# Reading a minibinder interface, one substitution at a time

The target is a response regulatory domain-containing protein from unclassified Candidatus Omnitrophota.

Target sequence: MNTEHVVHHRKKRILAVDDDGLVRRSLEILLREAGYDPTVASNGQEALGFLVQRHFDLLITDIRMPGMDGLQVIQAVRQYCHEMKKQPIPEIVLTAYNDEQVRQSAIRLGVREFLLKPFKVDEFLKVLDRNLSR

Starting minibinder, 67 residues: MASKKLRAKLARVALQLWQTATAEELKENPKIRELALQFLEEALENGEDLSEEEYQEAFKKYVEENQ

A model of the two together, with the target as the first chain:
Amino acid sequence: MNTEHVVHHRKKRILAVDDDGLVRRSLEILLREAGYDPTVASNGQEALGFLVQRHFDLLITDIRMPGMDGLQVIQAVRQYCHEMKKQPIPEIVLTAYNDEQVRQSAIRLGVREFLLKPFKVDEFLKVLDRNLSR
Amino acid sequence: MASKKLRAKLARVALQLWQTATAEELKENPKIRELALQFLEEALENGEDLSEEEYQEAFKKYVEENQ
Repeated sequence: MNTEHVVHHRKKRILAVDDDGLVRRSLEILLREAGYDPTVASNGQEALGFLVQRHFDLLITDIRMPGMDGLQVIQAVRQYCHEMKKQPIPEIVLTAYNDEQVRQSAIRLGVREFLLKPFKVDEFLKVLDRNLSR
Repeated sequence: MASKKLRAKLARVALQLWQTATAEELKENPKIRELALQFLEEALENGEDLSEEEYQEAFKKYVEENQ
């Protein structure tokens, strides 16, 4: 047992993917204020570029994006982690009430964590915490 | 430097602006999201201690003045 296990206080690194500048900026502010280290990407290719450079503890993505949608981002991240023999990264999908068909597609892919818009900061923080504990 | 209480409030304001500007009824108006981002950046820089309701009203006025 090394002592690093006992005094593990470094910030969790979160990769957040959304094509909208307002959403990326808002996620950055929310995550930083909550004590996390956010990296924001505007698309899946940029997100994969960050994965090559650094470790992340959590992936957050909205589903609906032009080009590579959020499910395609999840699949690409999982494929990358598998190929590189890295631990899977927990995923949170941001979804809207009227996205039920896309939400069901995510469930079939094994996505287990969803955050339904509109949500409150409390709900956001609870979902983050349970996916970043341990 | 903004206080911890003000930073927490501005984080909540950011979420409100995000969810308002991306609401279904405004989905086809990309100008609203652009204005929300501009408004948010100004709020972060200037750091006024307004209530969340006052920020909502200020944003509505900002949109009216800039459309």

The site centers on a target helix that offers nonpolar L22, I29 and L30 alongside R25, S26 and E33. Nearby are the target's acidic D19 and D20 and its stretch from K117 to V121. The binder engages this surface mainly through helices 1 and 3.

Each candidate is compared with the reference, the best design so far. All structures here are computed, and every gain, loss or tie is a computational estimate rather than a measurement.

## 1. L44V

Binder L44, in helix 3, rests against target I29. What happens with the shorter valine?

Result: The predicted effect is strongly negative. V44 only grazes target R25 and I29, and the binder shifts, drawing its A14 away from target S26. Shorter reach may contribute, though the contacts do not settle the cause.

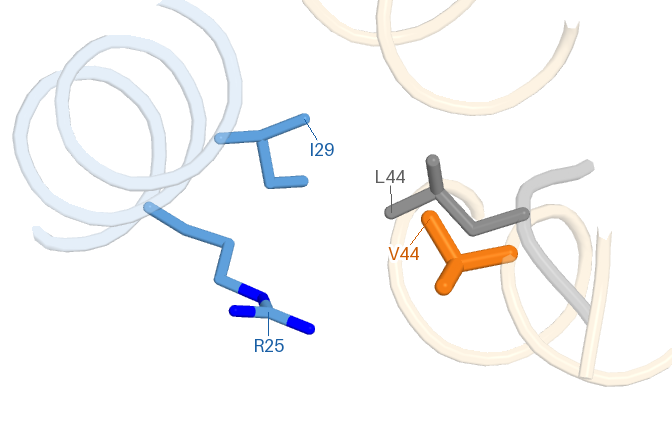
L44V near target R25 and I29, with the old side chain gray, the new one orange and target residues blue. Each close-up shows one of several predicted models, with close polar atoms joined by dashes; the description keeps to bonds found in a majority of the models.

## 2. A11Y

In helix 1, binder A11 sits against target L30 and E33. How does a tyrosine fare here?

Result: The candidate ranks far worse. The binder cannot be placed reliably on the target, which suggests that an aromatic ring is too large for the space between the helices.

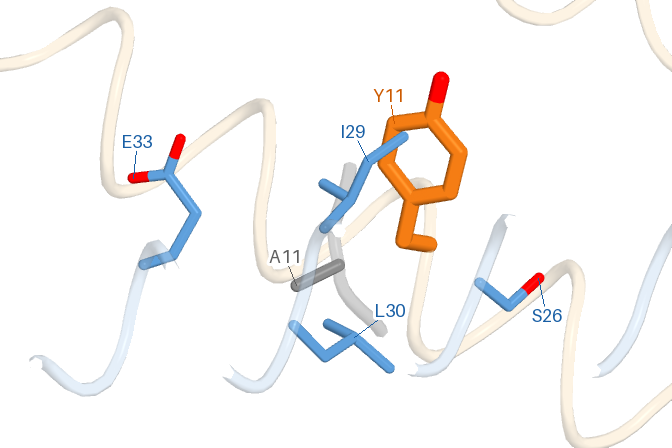
A11Y with target S26, I29, L30 and E33.

## 3. L37V

Binder L37, in helix 3, covers target G21, L22 and R25. What does trimming it to valine do?

Result: It comes out behind in the prediction. V37 keeps target G21 and L22 but loses R25, and the binder moves. Leucine's extra length may help steady this arrangement.

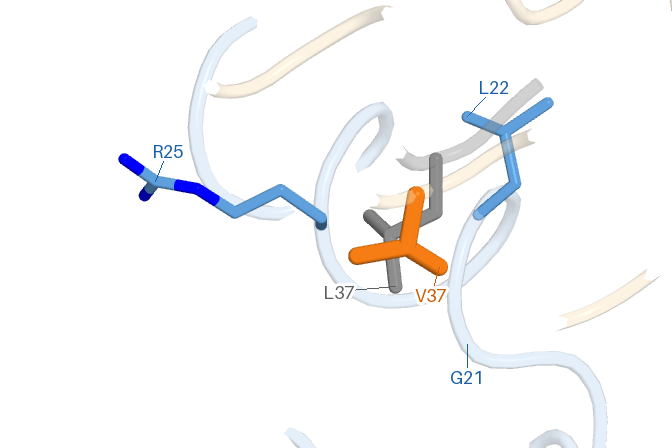
L37V beside target G21, L22 and R25.

## 4. A11S

Serine adds just a hydroxyl to alanine. How does that suit binder A11, next to target L30 and E33?

Result: The substitution is predicted to be highly deleterious. The binder repositions, with S11 against target S26, I29 and L30, and binder R7 near the similarly positive target R25. Burying a hydroxyl among mostly nonpolar neighbors is probably costly, and charge repulsion may add to that.

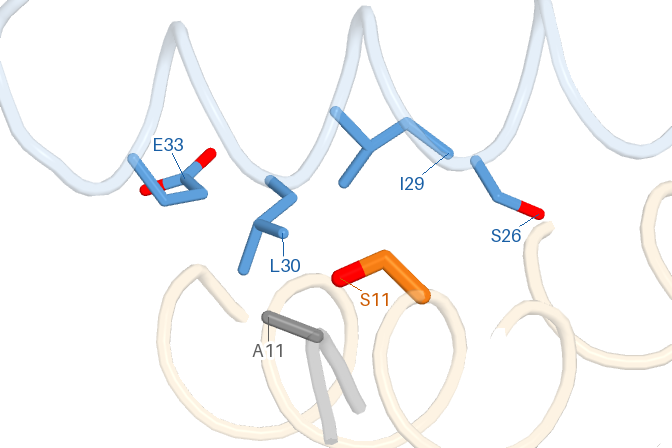
A11S among target S26, I29, L30 and E33.

## 5. E41A

Binder E41, in helix 3, lies along target R25 and forms a salt bridge with it. What if it becomes alanine?

Result: The candidate falls far behind in the prediction, with no dependable bound arrangement. Alanine has neither glutamate's charge nor its reach, so the pairing with target R25 looks like an important anchor.

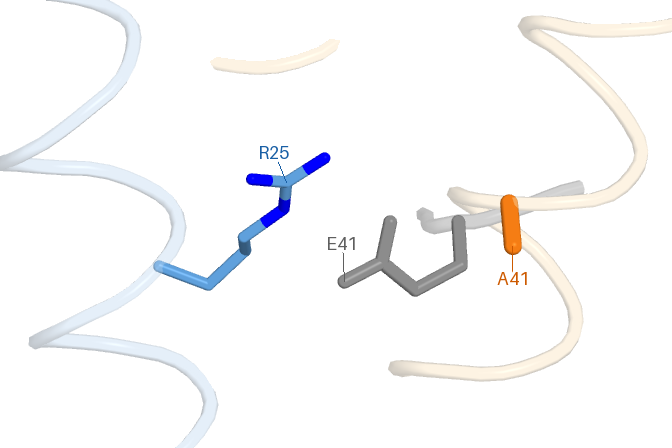
E41A and target R25.

## 6. A8G

Binder A8, in helix 1, makes only faint contact with target E33. Does removing its methyl group matter?

Result: The predicted effect is negative. The binder shifts, and G8 just brushes target I29 and L30. With so little contact to lose, a likelier cause is glycine's flexibility, which tends to destabilize helices.

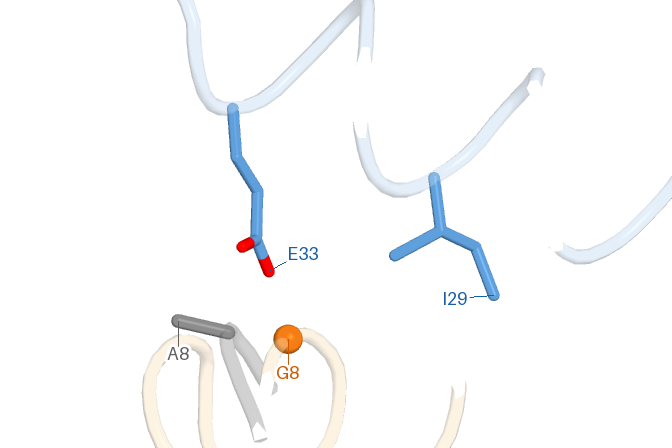
A8G near target I29 and E33, with the old binder overlaid on the new pose.

## 7. L15I

Binder L15, in helix 1, nestles among target L30, F119, K120 and V121. How does its isomer isoleucine compare?

Result: It ranks much worse. I15 retains only target F119 and V121, while binder W18 leaves target S26 and L27 and picks up K117. Isoleucine branches closer to the backbone, a shape that apparently fits this hollow poorly.

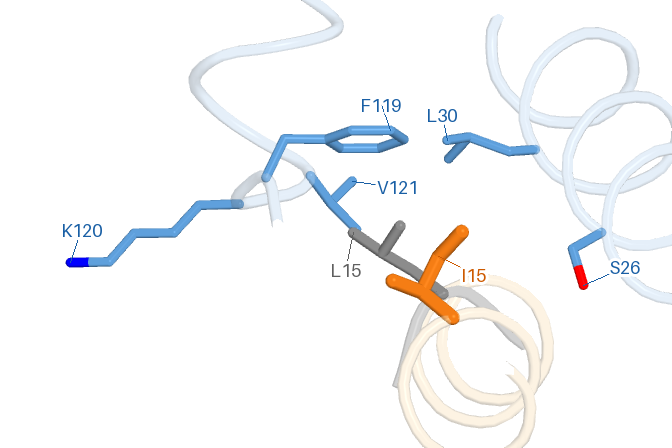
L15I with target S26, L30, F119, K120 and V121.

## 8. A14Y

Binder A14, in helix 1, touches target S26 and hydrogen-bonds to it through the backbone. What follows from placing tyrosine there?

Result: The predicted effect is sharply negative, and no trustworthy placement of the binder emerges. As at binder position 11, the ring probably crowds the target helix.

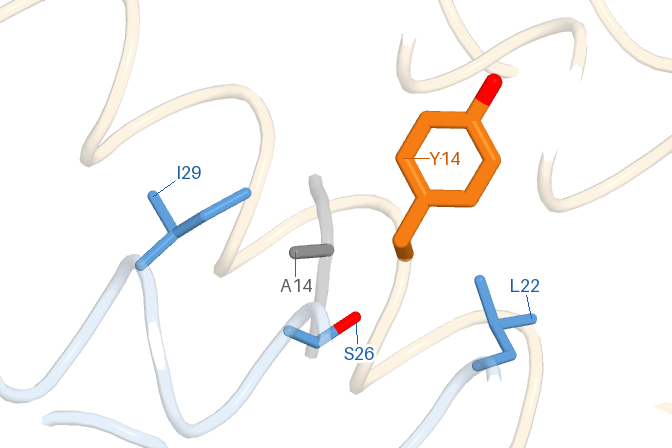
A14Y with target L22, S26 and I29.

## 9. R33H

Binder R33, in helix 3, makes a salt bridge with target D20. What changes with histidine?

Result: This candidate ranks worse. H33 still touches target D20 and hydrogen-bonds to it, but the salt bridge is gone. A shorter, mostly uncharged side chain is likely a poorer partner for aspartate.

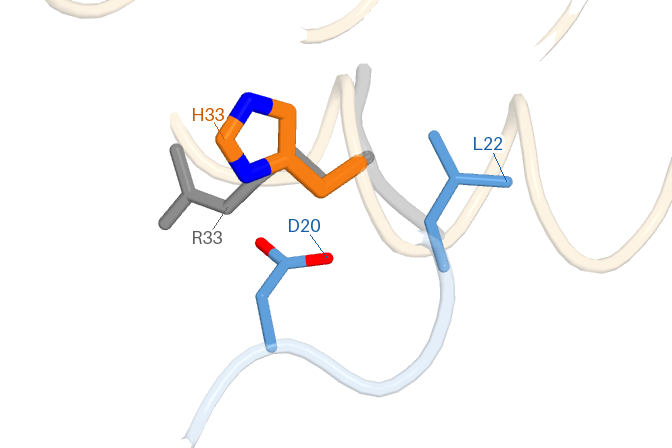
R33H near target D20 and L22.

## 10. Q19N

Binder Q19, in helix 1, leans on target P118 and hydrogen-bonds to the backbone of target F119. What about asparagine, the same amide on a shorter stem?

Result: It comes out far behind in the prediction. N19 stays against target P118 but loses the hydrogen bond, presumably because its amide falls short.

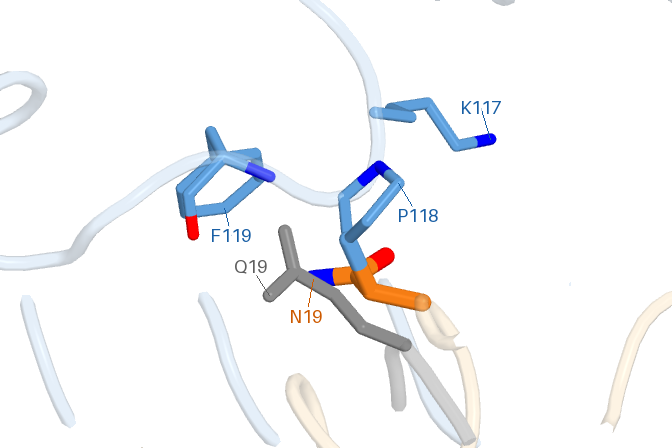
Q19N beside target K117, P118 and F119.

## 11. R33L

Binder R33 pairs its charge with target D20. How does nonpolar leucine do in its place?

Result: The substitution is predicted to be deleterious. L33 settles against target L22, a hydrophobic contact that seems not to repay the lost salt bridge. The starting design is still the reference.

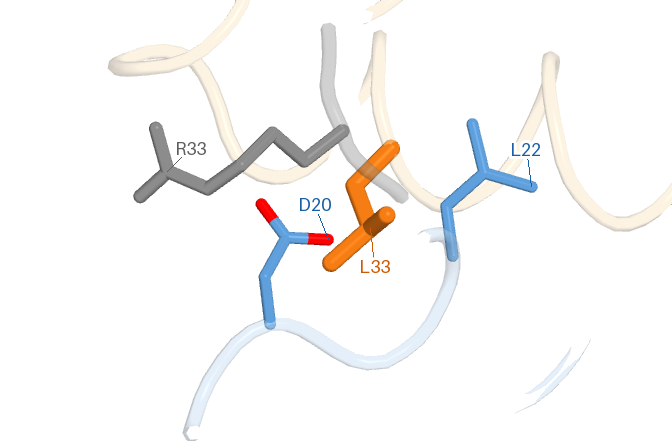
R33L with target D20 and L22.

## 12. Q16E

Binder Q16, in helix 1, has no consistent contact with the target. What happens when its amide becomes an acid?

Result: The predicted effect is positive, and this candidate becomes the reference. The binder shifts, and E16 lies against target K120 and V121, hydrogen-bonding to the V121 backbone. A carboxylate plausibly suits this spot, where a backbone NH sits beside a positive lysine.

Binder A11 also trades target E33 for S26 and I29, while binder A14 leaves target S26. The same rearrangement appears in several lower-ranked candidates, so it does not by itself explain an outcome.

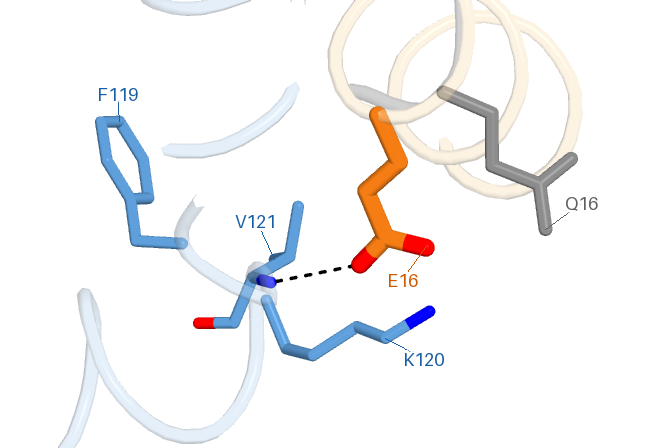
Q16E beside target F119, K120 and V121.

## 13. A11N

With Q16E carried forward, binder A11 is tucked against target S26, I29 and L30. How does asparagine fare?

Result: It ranks far worse, even though N11 hydrogen-bonds to both the side chain and backbone of target S26. The binder moves, its L15 losing target V23 and F119 and its L37 losing target G21. The added bulk seems to disturb more packing than the new bonds are worth.

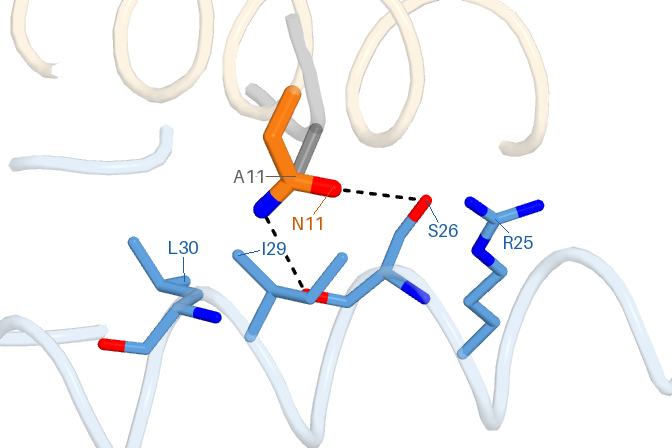
A11N among target R25, S26, I29 and L30.

## 14. L44I

Binder L44 still rests on target I29. What does isoleucine do at this helix 3 position?

Result: The substitution is predicted to be beneficial, making Q16E + L44I the reference. I44 only skims target I29, and binder L40 loses touch with target R25. These contacts do not explain the gain, or why isoleucine fares so differently from valine in the starting design.

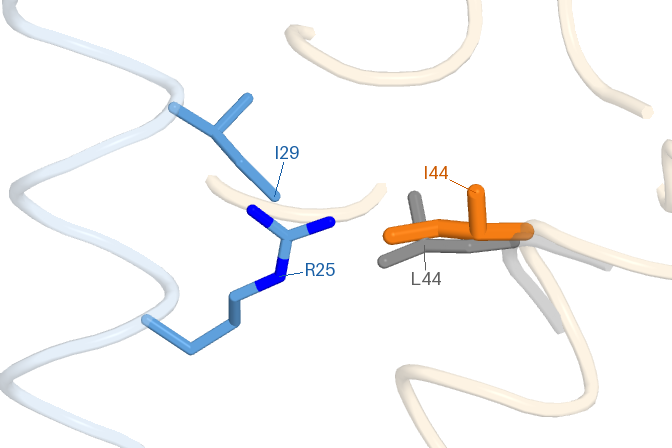
L44I near target R25 and I29.

## 15. R7K

Binder R7, in helix 1, now lies against target I29. Does it matter if lysine supplies the positive charge?

Result: The change is predicted to be neutral, and the reference keeps R7. K7 preserves the contact with target I29, and its closeness to positive target R25 appears to cost little overall.

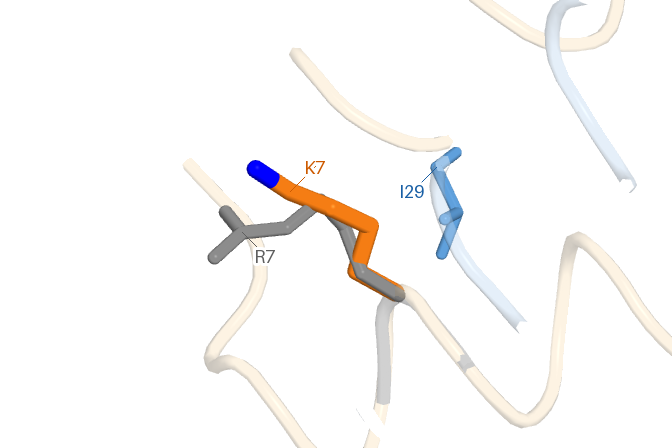
R7K and target I29.

## 16. Q19M

Binder Q19 now touches target P118 and F119, still hydrogen-bonding to the F119 backbone. How does methionine, similar in size but nonpolar, compare?

Result: The predicted effect is strongly negative. M19 spreads across target K117, P118 and F119 but makes no hydrogen bond. Asparagine loses the same bond, which points to it as glutamine's main contribution.

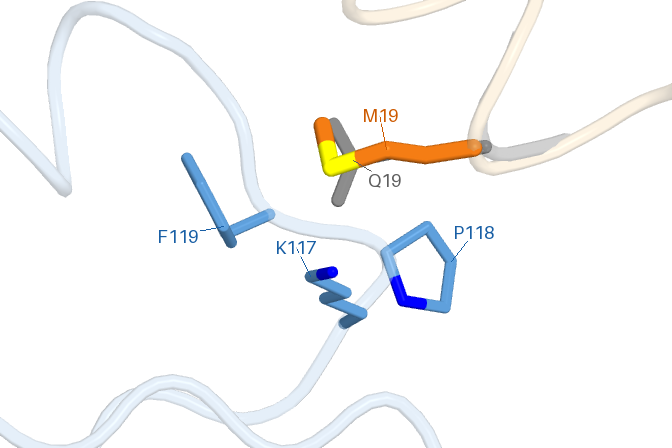
Q19M with target K117, P118 and F119.

## 17. L37V

Binder L37 still spans target G21, L22 and R25. What does valine do in the Q16E + L44I background?

Result: It comes out about level in the prediction, and L37 stays. V37 again keeps target G21 and L22 and gives up R25, but this time the binder holds its position. The revised interface may depend less on leucine's reach.

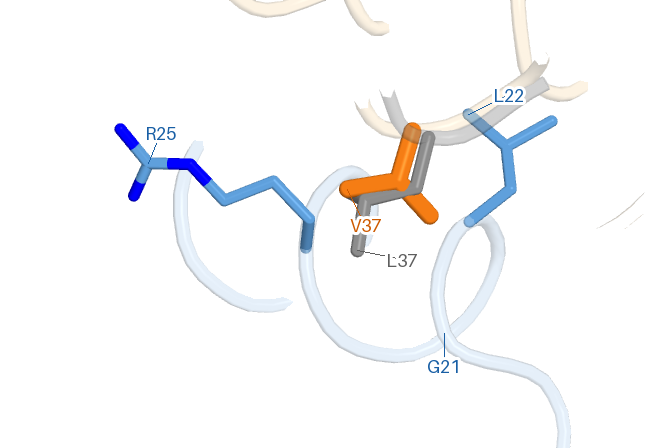
L37V next to target G21, L22 and R25.

## 18. E41W

Binder E41 retains its salt bridge to target R25. What happens with tryptophan, whose ring can stack on arginine?

Result: The candidate ranks far worse, and its placement on the target is uncertain. Both a small and a large uncharged replacement have this effect, suggesting that the negative charge matters, though bulk may also hurt here.

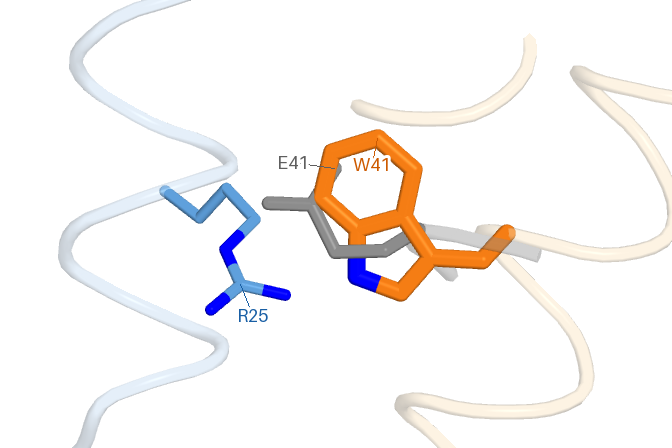
E41W and target R25.

## 19. R33Y

Binder R33 now forms salt bridges with target D19 and D20. How does tyrosine do at this position?

Result: The substitution is predicted to be highly deleterious. Y33 contacts target D20, G21 and L22 and hydrogen-bonds to the G21 and L22 backbone, but the salt bridges vanish. Binder T20 also loses target P118, and binder A36 loses target L22. Once more, new contacts seem unable to replace arginine's charge pairing.

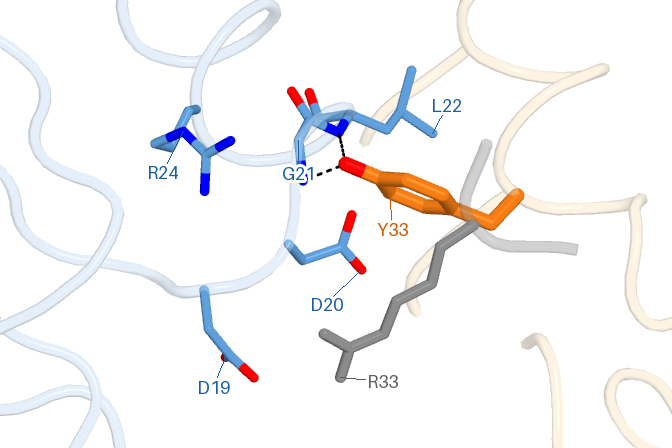
R33Y with target D19, D20, G21, L22 and R24.

## What this target wants from a binder

The best design is Q16E + L44I, which ranks far better than the start and has a confidently predicted interface.

Final sequence: MASKKLRAKLARVALELWQTATAEELKENPKIRELALQFLEEAIENGEDLSEEEYQEAFKKYVEENQ

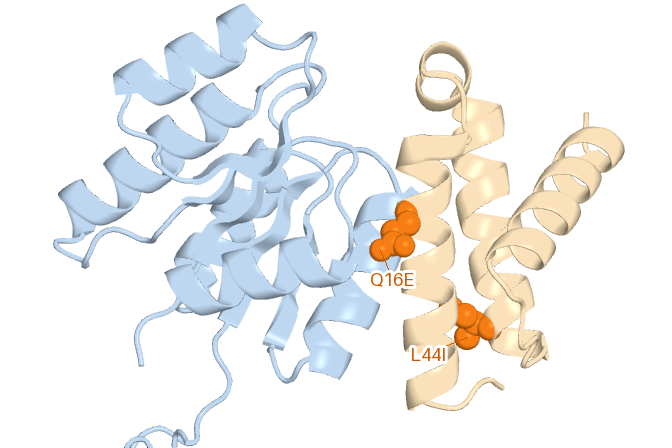
The final complex, with the target pale blue, the binder pale orange and the Q16E + L44I side chains as orange spheres.

The predictions favor complementary charges around a close-fitting nonpolar center. In the final model, binder E16 forms a salt bridge with target K120, binder R33 with target D19 and D20, and binder E41 with target R25. They also favor polar groups long enough to reach the target backbone, with binder Q19 bonding to target F119 and binder E16 to target V121.

In the center, the preference is for alanine at binder position 11, against target S26, I29 and L30, and leucine at 15, against target V23, S26 and F119. Binder W18, A36, L37 and L40 surround target L22, though only L37 is varied here, and it tolerates valine in the final background. Binder position 7 accepts arginine or lysine, and isoleucine is favored at 44 for reasons the contacts leave open.

The predictions argue against enlarging binder A11, adding a bulky ring at 14, placing glycine at 8 or isoleucine at 15, and giving up the backbone hydrogen bond at 19 or the charges at 33 and 41, even in exchange for extra packing.